The target is an acyltransferase from Bacteroidota.

Target sequence: MSRLVKAFIRWLTRNILKIRLGTDSYLSIPYVSVTGGSYIELGERSTIGKMAWLSAINSYKDQHFTPCIKIGADVTIGNYFCLTAIDNVSIANGCLISEHVYISDHGHGTDPNGGPPVSQPLYSKGSVYIGENTFLGYRVSILPGVHLGRNCVVGAHSVVTHSFPDYCVVAGVPARLLKQYNPQTQTWHNAAIRA

Starting minibinder sequence: MIVEPKDEEDLKAFFRIFLEVEAAGADRFSHEALARMAVERLMARGVSEDDARMLGDGYDIMKESGYDFSEIERFVNS

A model of the two together, with the target as the first chain:
């Protein structure tokens, strides 16, 4: 991508979309949707691929929120990234996020007596945090309230429904621990196998 | 308007082309036609077709947002 295109994309992102960009970061165009850019920060040297859907929702019907989306430095995010927040989603430095990853900190109401889901209020199901140097595989979904530690690996097509500490390799629907690295002994520990 | 110092000269050169397109017919042509005019002028100055189309898409985004081009005019002339 030429120097001129990079300069313009950065200008557009700061001045039209209102996203806070660190040095040498950029959000690719075209994108699907960017709303609430003033609540979004993209750290130094971080990149987001094409067709992103970034939504920091500060109001919905008569509800009001103060969302925060914070993406750290040296984060590489592939195409078709979807991140929506009403509360807090943070991605720490050095993460690699593959294509078609979904992250959200909220949901619609699903009360059977509350009418169509689109007419029910949004509510936070808990903040989301992705620790430093974590890898999210192709088509991973991170559900509300999930905190992943540093140096985690999430296998492709996984749905992460609960938190995992540092150095975990997880996969599946729902994601389960496969193995964990012990940095003190520099060894891997495989999850228990049933006989 | 937020401009990184390292990007200033590239943006000034680029925005001069958009200002030429605005002057040539912002009142008479659709946003799509203006974007095509911008792409043509960029390519005439040696910008690759792929880069010119991306910059033209960005011009469309600016027009659809209602961005005030007078800010760009002041920046270019600063």

Nothing here has been assayed; all structures and effects on binding are computed predictions.

## Mutant 1: F15I

Set against the parent, here the starting design, F15I is predicted to bind worse. Binder F15, in helix 1, lies against target F8 and W11, whereas I15 keeps no steady contact. Binder F14 also loses target F8, though binder D10 picks up target L4. Isoleucine is probably too short to reach the two rings. F15 stays.

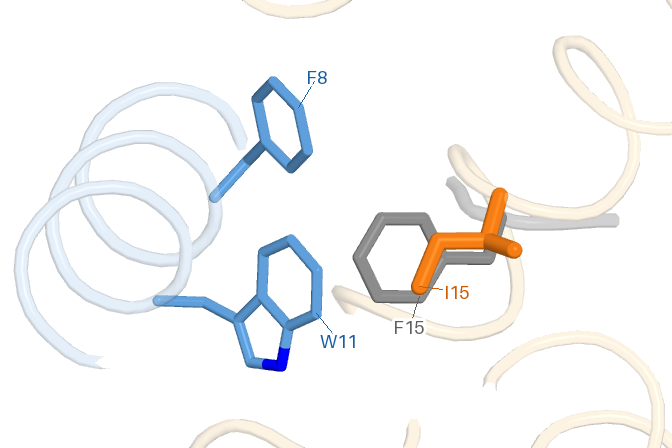
F15I, with the old side chain in gray, the new one in orange, and target F8 and W11 in blue. These views use one predicted model apiece and draw its polar contacts as dashes; the text follows the consensus of the predictions, so the two can differ.

## Mutant 2: L55Y

Following L55Y, the target is expected to be bound far worse than by the parent. Binder L55, in helix 3, nestles against L4, V5 and F8 on the target helix. The mutant cannot be placed reliably, so its contacts are unknown. A bulky, polar-tipped ring may not fit this hydrophobic patch. The swap is dropped.

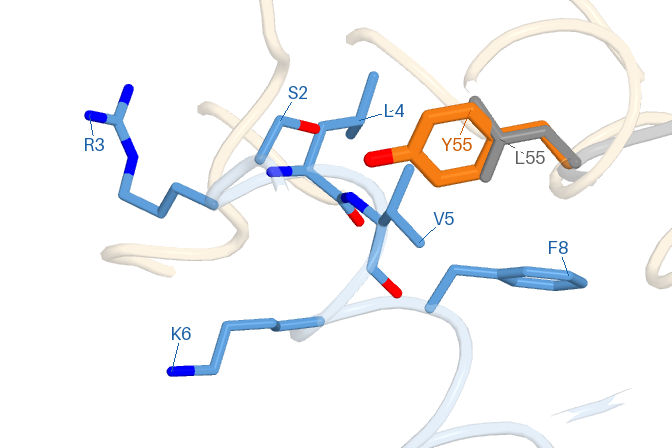
L55Y laid onto the parent's pose, with target S2, R3, L4, V5, K6 and F8.

## Mutant 3: I2V

By prediction, I2V should bind about as well as the parent. In the binder's opening loop, both residues rest on target R14 and form a backbone hydrogen bond to target N15. Binder M62 adds a contact with target I16. The extra carbon of isoleucine seems dispensable, but the parent keeps I2.

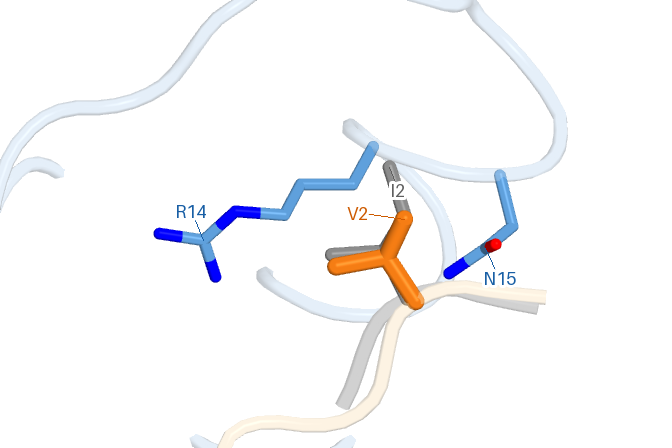
I2V beside target R14 and N15.

## Mutant 4: D57L

The computed verdict on D57L is beneficial. Binder D57, in helix 3, has no steady partner, while L57 reaches I29 and P30 in a target loop. Elsewhere, binder D10 and M62 gain target L4 and I16 respectively, and binder L11 loses target A7. Leucine likely covers a nonpolar surface that a carboxylate suits poorly. This mutant becomes the parent.

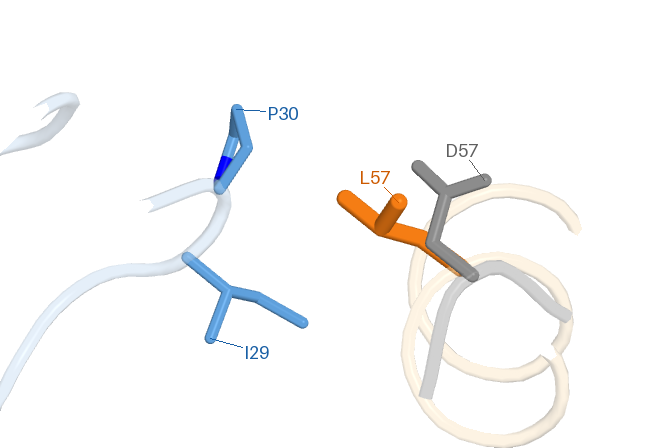
D57L beside target I29 and P30.

## Mutant 5: I2W

Compared with the new parent, I2W has roughly equivalent modelled binding. Binder W2 retains the contact with target R14 and the backbone hydrogen bond to N15, although binder E4 stops packing against R14. A backbone bond needs no particular side chain, which may explain why valine and tryptophan are both tolerated. I2 stays.

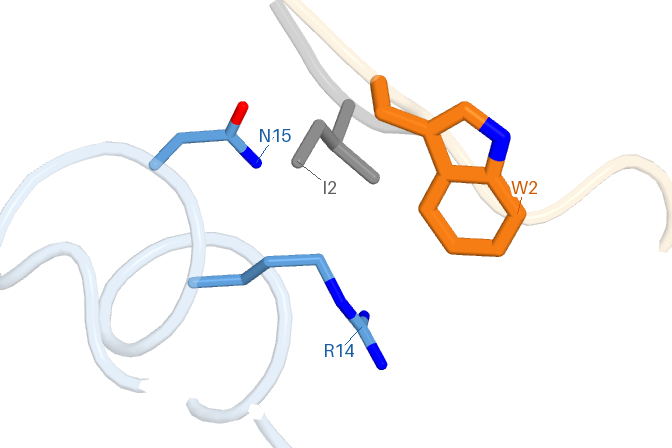
I2W beside target R14 and N15.

## Mutant 6: D51K

After D51K, the target is predicted to be held less well than by the parent. Binder D51, in helix 3, hydrogen-bonds to target S2 and touches V5. K51 touches both without the bond, and binder E4 loses its packing against target R14. The cost could come from the missing bond or from a positive charge near the target's basic N-terminal helix. The swap is set aside.

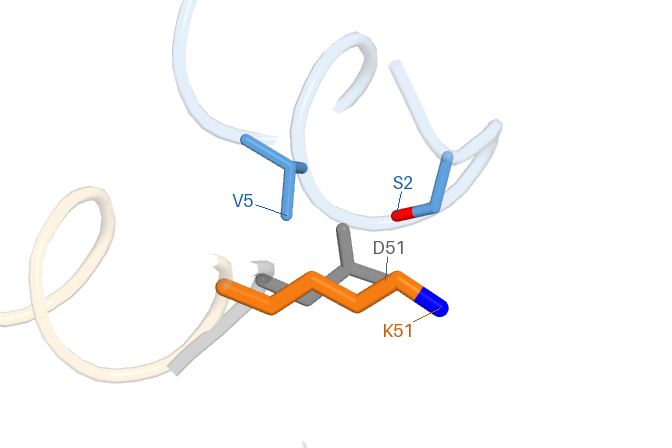
D51K beside target S2 and V5.

## Mutant 7: E4Q

The E4Q mutant is expected to bind less avidly than the parent. Binder E4, in the opening loop, forms salt bridges with target R10 and R14. Q4 still leans on R14 but makes neither bridge. Since glutamine is nearly the same size, the lost charge is the likely cause. E4 stays.

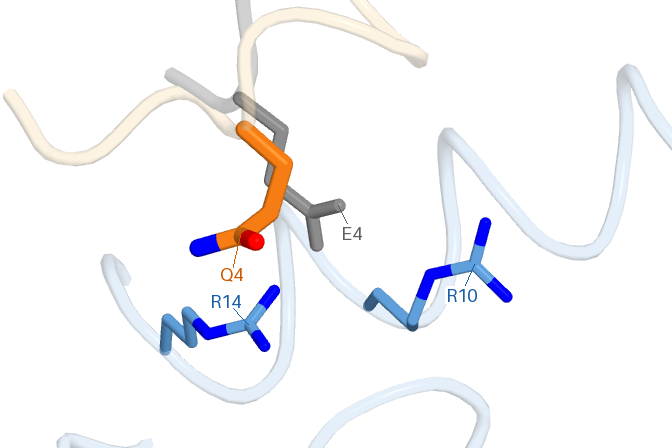
E4Q beside target R10 and R14.

## Mutant 8: F14L

For F14L, the predicted effect is beneficial. Binder L14, in helix 1, meets target L4 and F8, just as F14 does. Binder L11 regains target A7, and binder D10 loses target L4. The smaller side chain may let the helix settle more comfortably, but the contacts do not clearly explain the gain. The parent is now D57L+F14L.

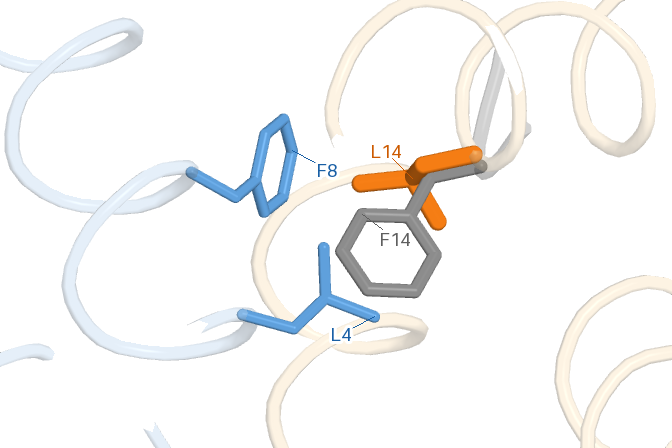
F14L beside target L4 and F8.

## Mutant 9: F15V

Weighed against this parent, F15V is computed to bind worse. Binder F15 spans target F8 and W11, and V15 holds on to neither. As with isoleucine, a short, branched side chain apparently cannot replace the ring's reach and aromatic surface. F15 stays.

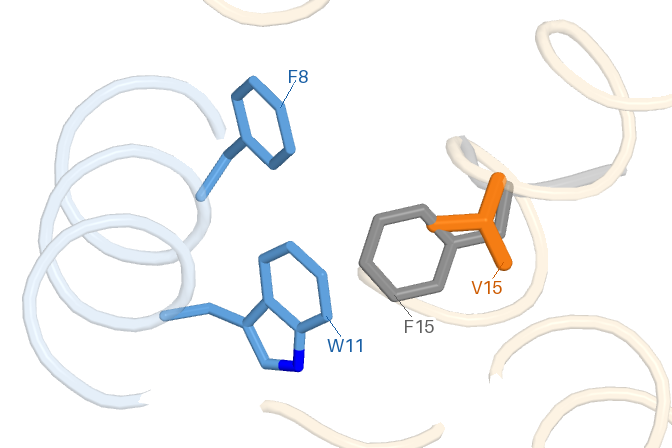
F15V beside target F8 and W11.

## Mutant 10: M54I

With M54I, the target is expected to be bound about as well as by the parent. Binder M54, in helix 3, touches target V5 and I29. I54 keeps both and adds target I9, but binder L57 loses target I29 and P30. The gain and losses may cancel. The swap is not carried forward.

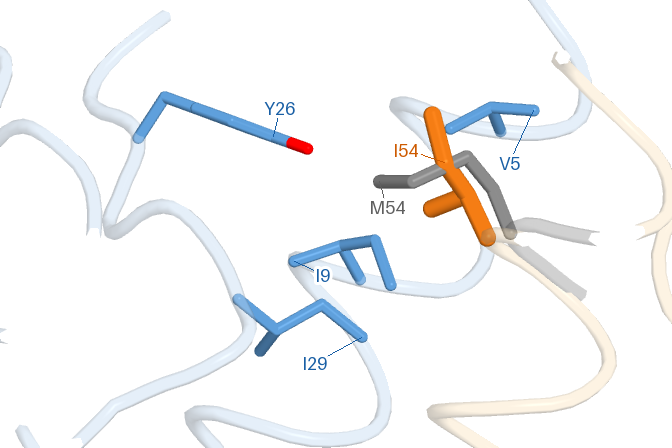
M54I among target V5, I9, Y26 and I29.

## Mutant 11: K6N

As modelled, K6N should bind much as the parent does. Binder K6, in helix 1, forms a salt bridge with target D24 in the starting design, but in this parent it makes a backbone hydrogen bond to target R3. N6 only grazes R3, and binder L11 loses target A7. These contacts appear to contribute little. K6 stays.

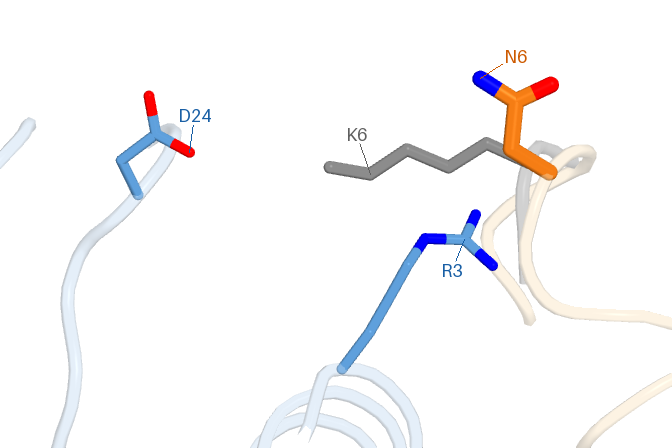
K6N with target R3 and D24.

## Mutant 12: D51N

The computed verdict on D51N is inconsequential. Binder N51 stays against target V5 but gives up the hydrogen bond to S2. Losing that bond is therefore unlikely to explain D51K by itself, and lysine's positive charge or length is the more plausible cause. The parent keeps D51.

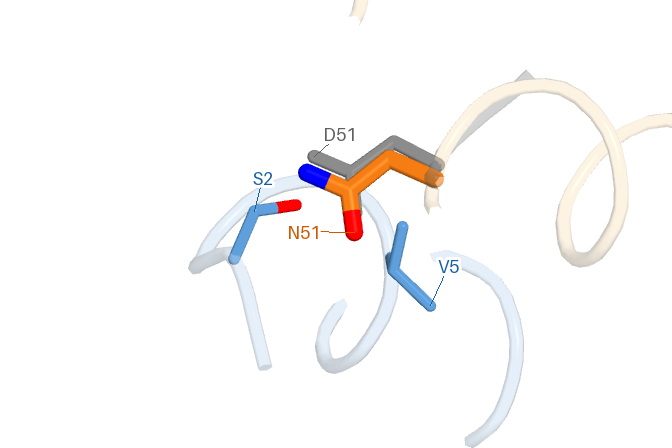
D51N beside target S2 and V5.

## Mutant 13: M1L

Next to the parent, M1L has about equivalent predicted binding. Binder M1 rests on target W11, whereas L1 merely brushes target N15, and binder E4 no longer packs against target R14. Several other binder residues cover W11, which may make this terminal contact expendable. M1 stays.

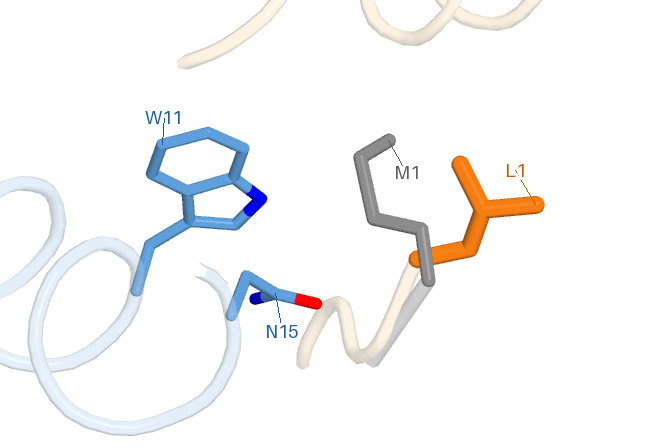
M1L with target W11 and N15.

## Mutant 14: F18L

Following F18L, the target is predicted to be held about as firmly as by the parent. In binder helix 1, both residues contact target F8. Meanwhile, contact with target L12 passes from binder I61 to M62. Leucine seems to supply enough nonpolar surface without a ring. The swap is not adopted.

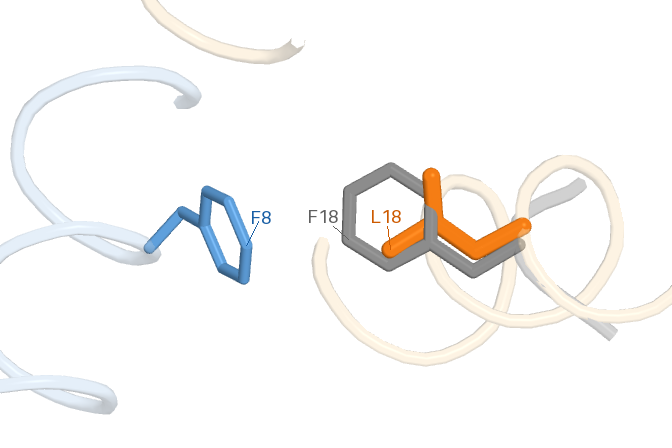
F18L beside target F8.

## Mutant 15: L55Y

Made on the D57L+F14L parent, L55Y is expected to bind far less avidly. Binder L55 contacts target L4, V5 and F8, but Y55 retains only F8. Farther away, binder I2 loses target R14 and its backbone bond to N15, and binder E4 loses its salt bridge to target R10. This suggests that tyrosine is too large for the site and displaces the binder. L55 stays.

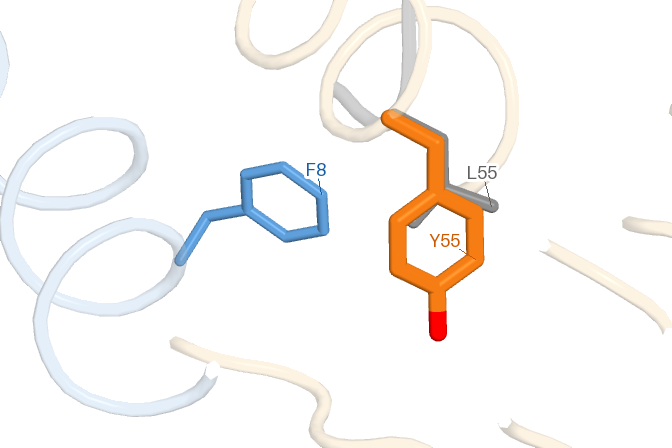
L55Y with target F8, the parent laid onto the mutant's pose.

## Mutant 16: K6W

For K6W, the modelled effect is inconsequential. Binder W6 keeps the backbone hydrogen bond that K6 makes to target R3. Together with K6N, this suggests that neither charge nor size matters much here. The parent is unchanged.

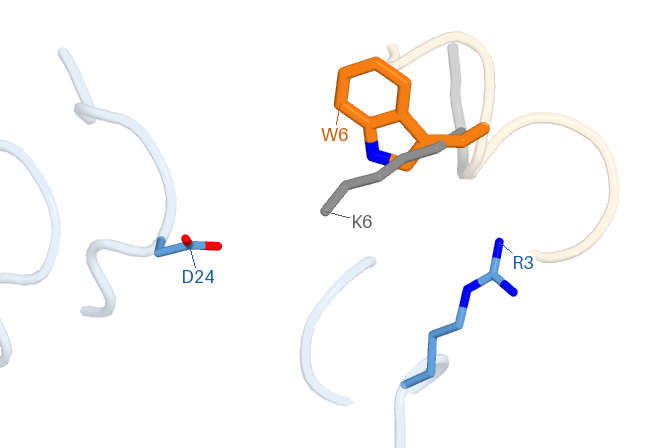
K6W with target R3 and D24.

## Final design

The best design is D57L+F14L. It is predicted to bind far better than the starting design, and its interface is modelled with confidence.

Final sequence: MIVEPKDEEDLKALFRIFLEVEAAGADRFSHEALARMAVERLMARGVSEDDARMLGLGYDIMKESGYDFSEIERFVNS

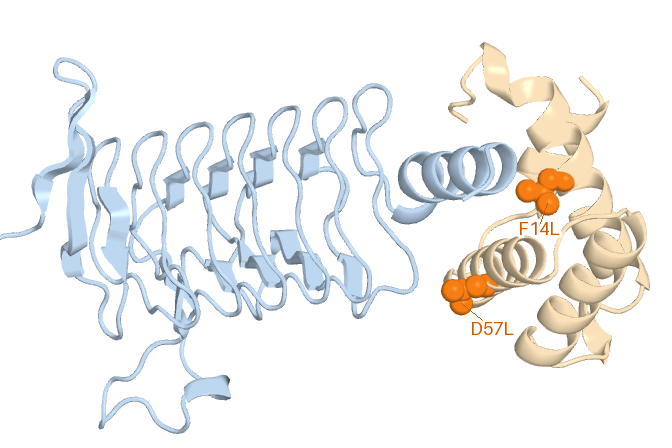
The whole final complex, with the target in pale blue, the binder in pale orange, and the swapped side chains L14 and L57 as orange spheres.

## What this target wants

The predictions favor a hydrophobic face fitted to the target helix around L4, V5, F8 and W11. Binder position 55 favors leucine, with tyrosine heavily penalized, and position 15 favors phenylalanine over isoleucine or valine. Leucine outperforms phenylalanine at binder position 14 and matches it at 18. Binder L11, I61, M62, Y67 and I72 complete this face, though none is varied. At binder position 57, leucine is preferred to aspartate and extends the face to target I29 and P30.

At the edges, the predictions favor a negative charge at binder position 4, opposite target R10 and R14. Binder position 51 accepts aspartate or asparagine, but lysine is best avoided. Binder positions 1, 2, 6 and 54 tolerate the swaps tried, with no predicted gain.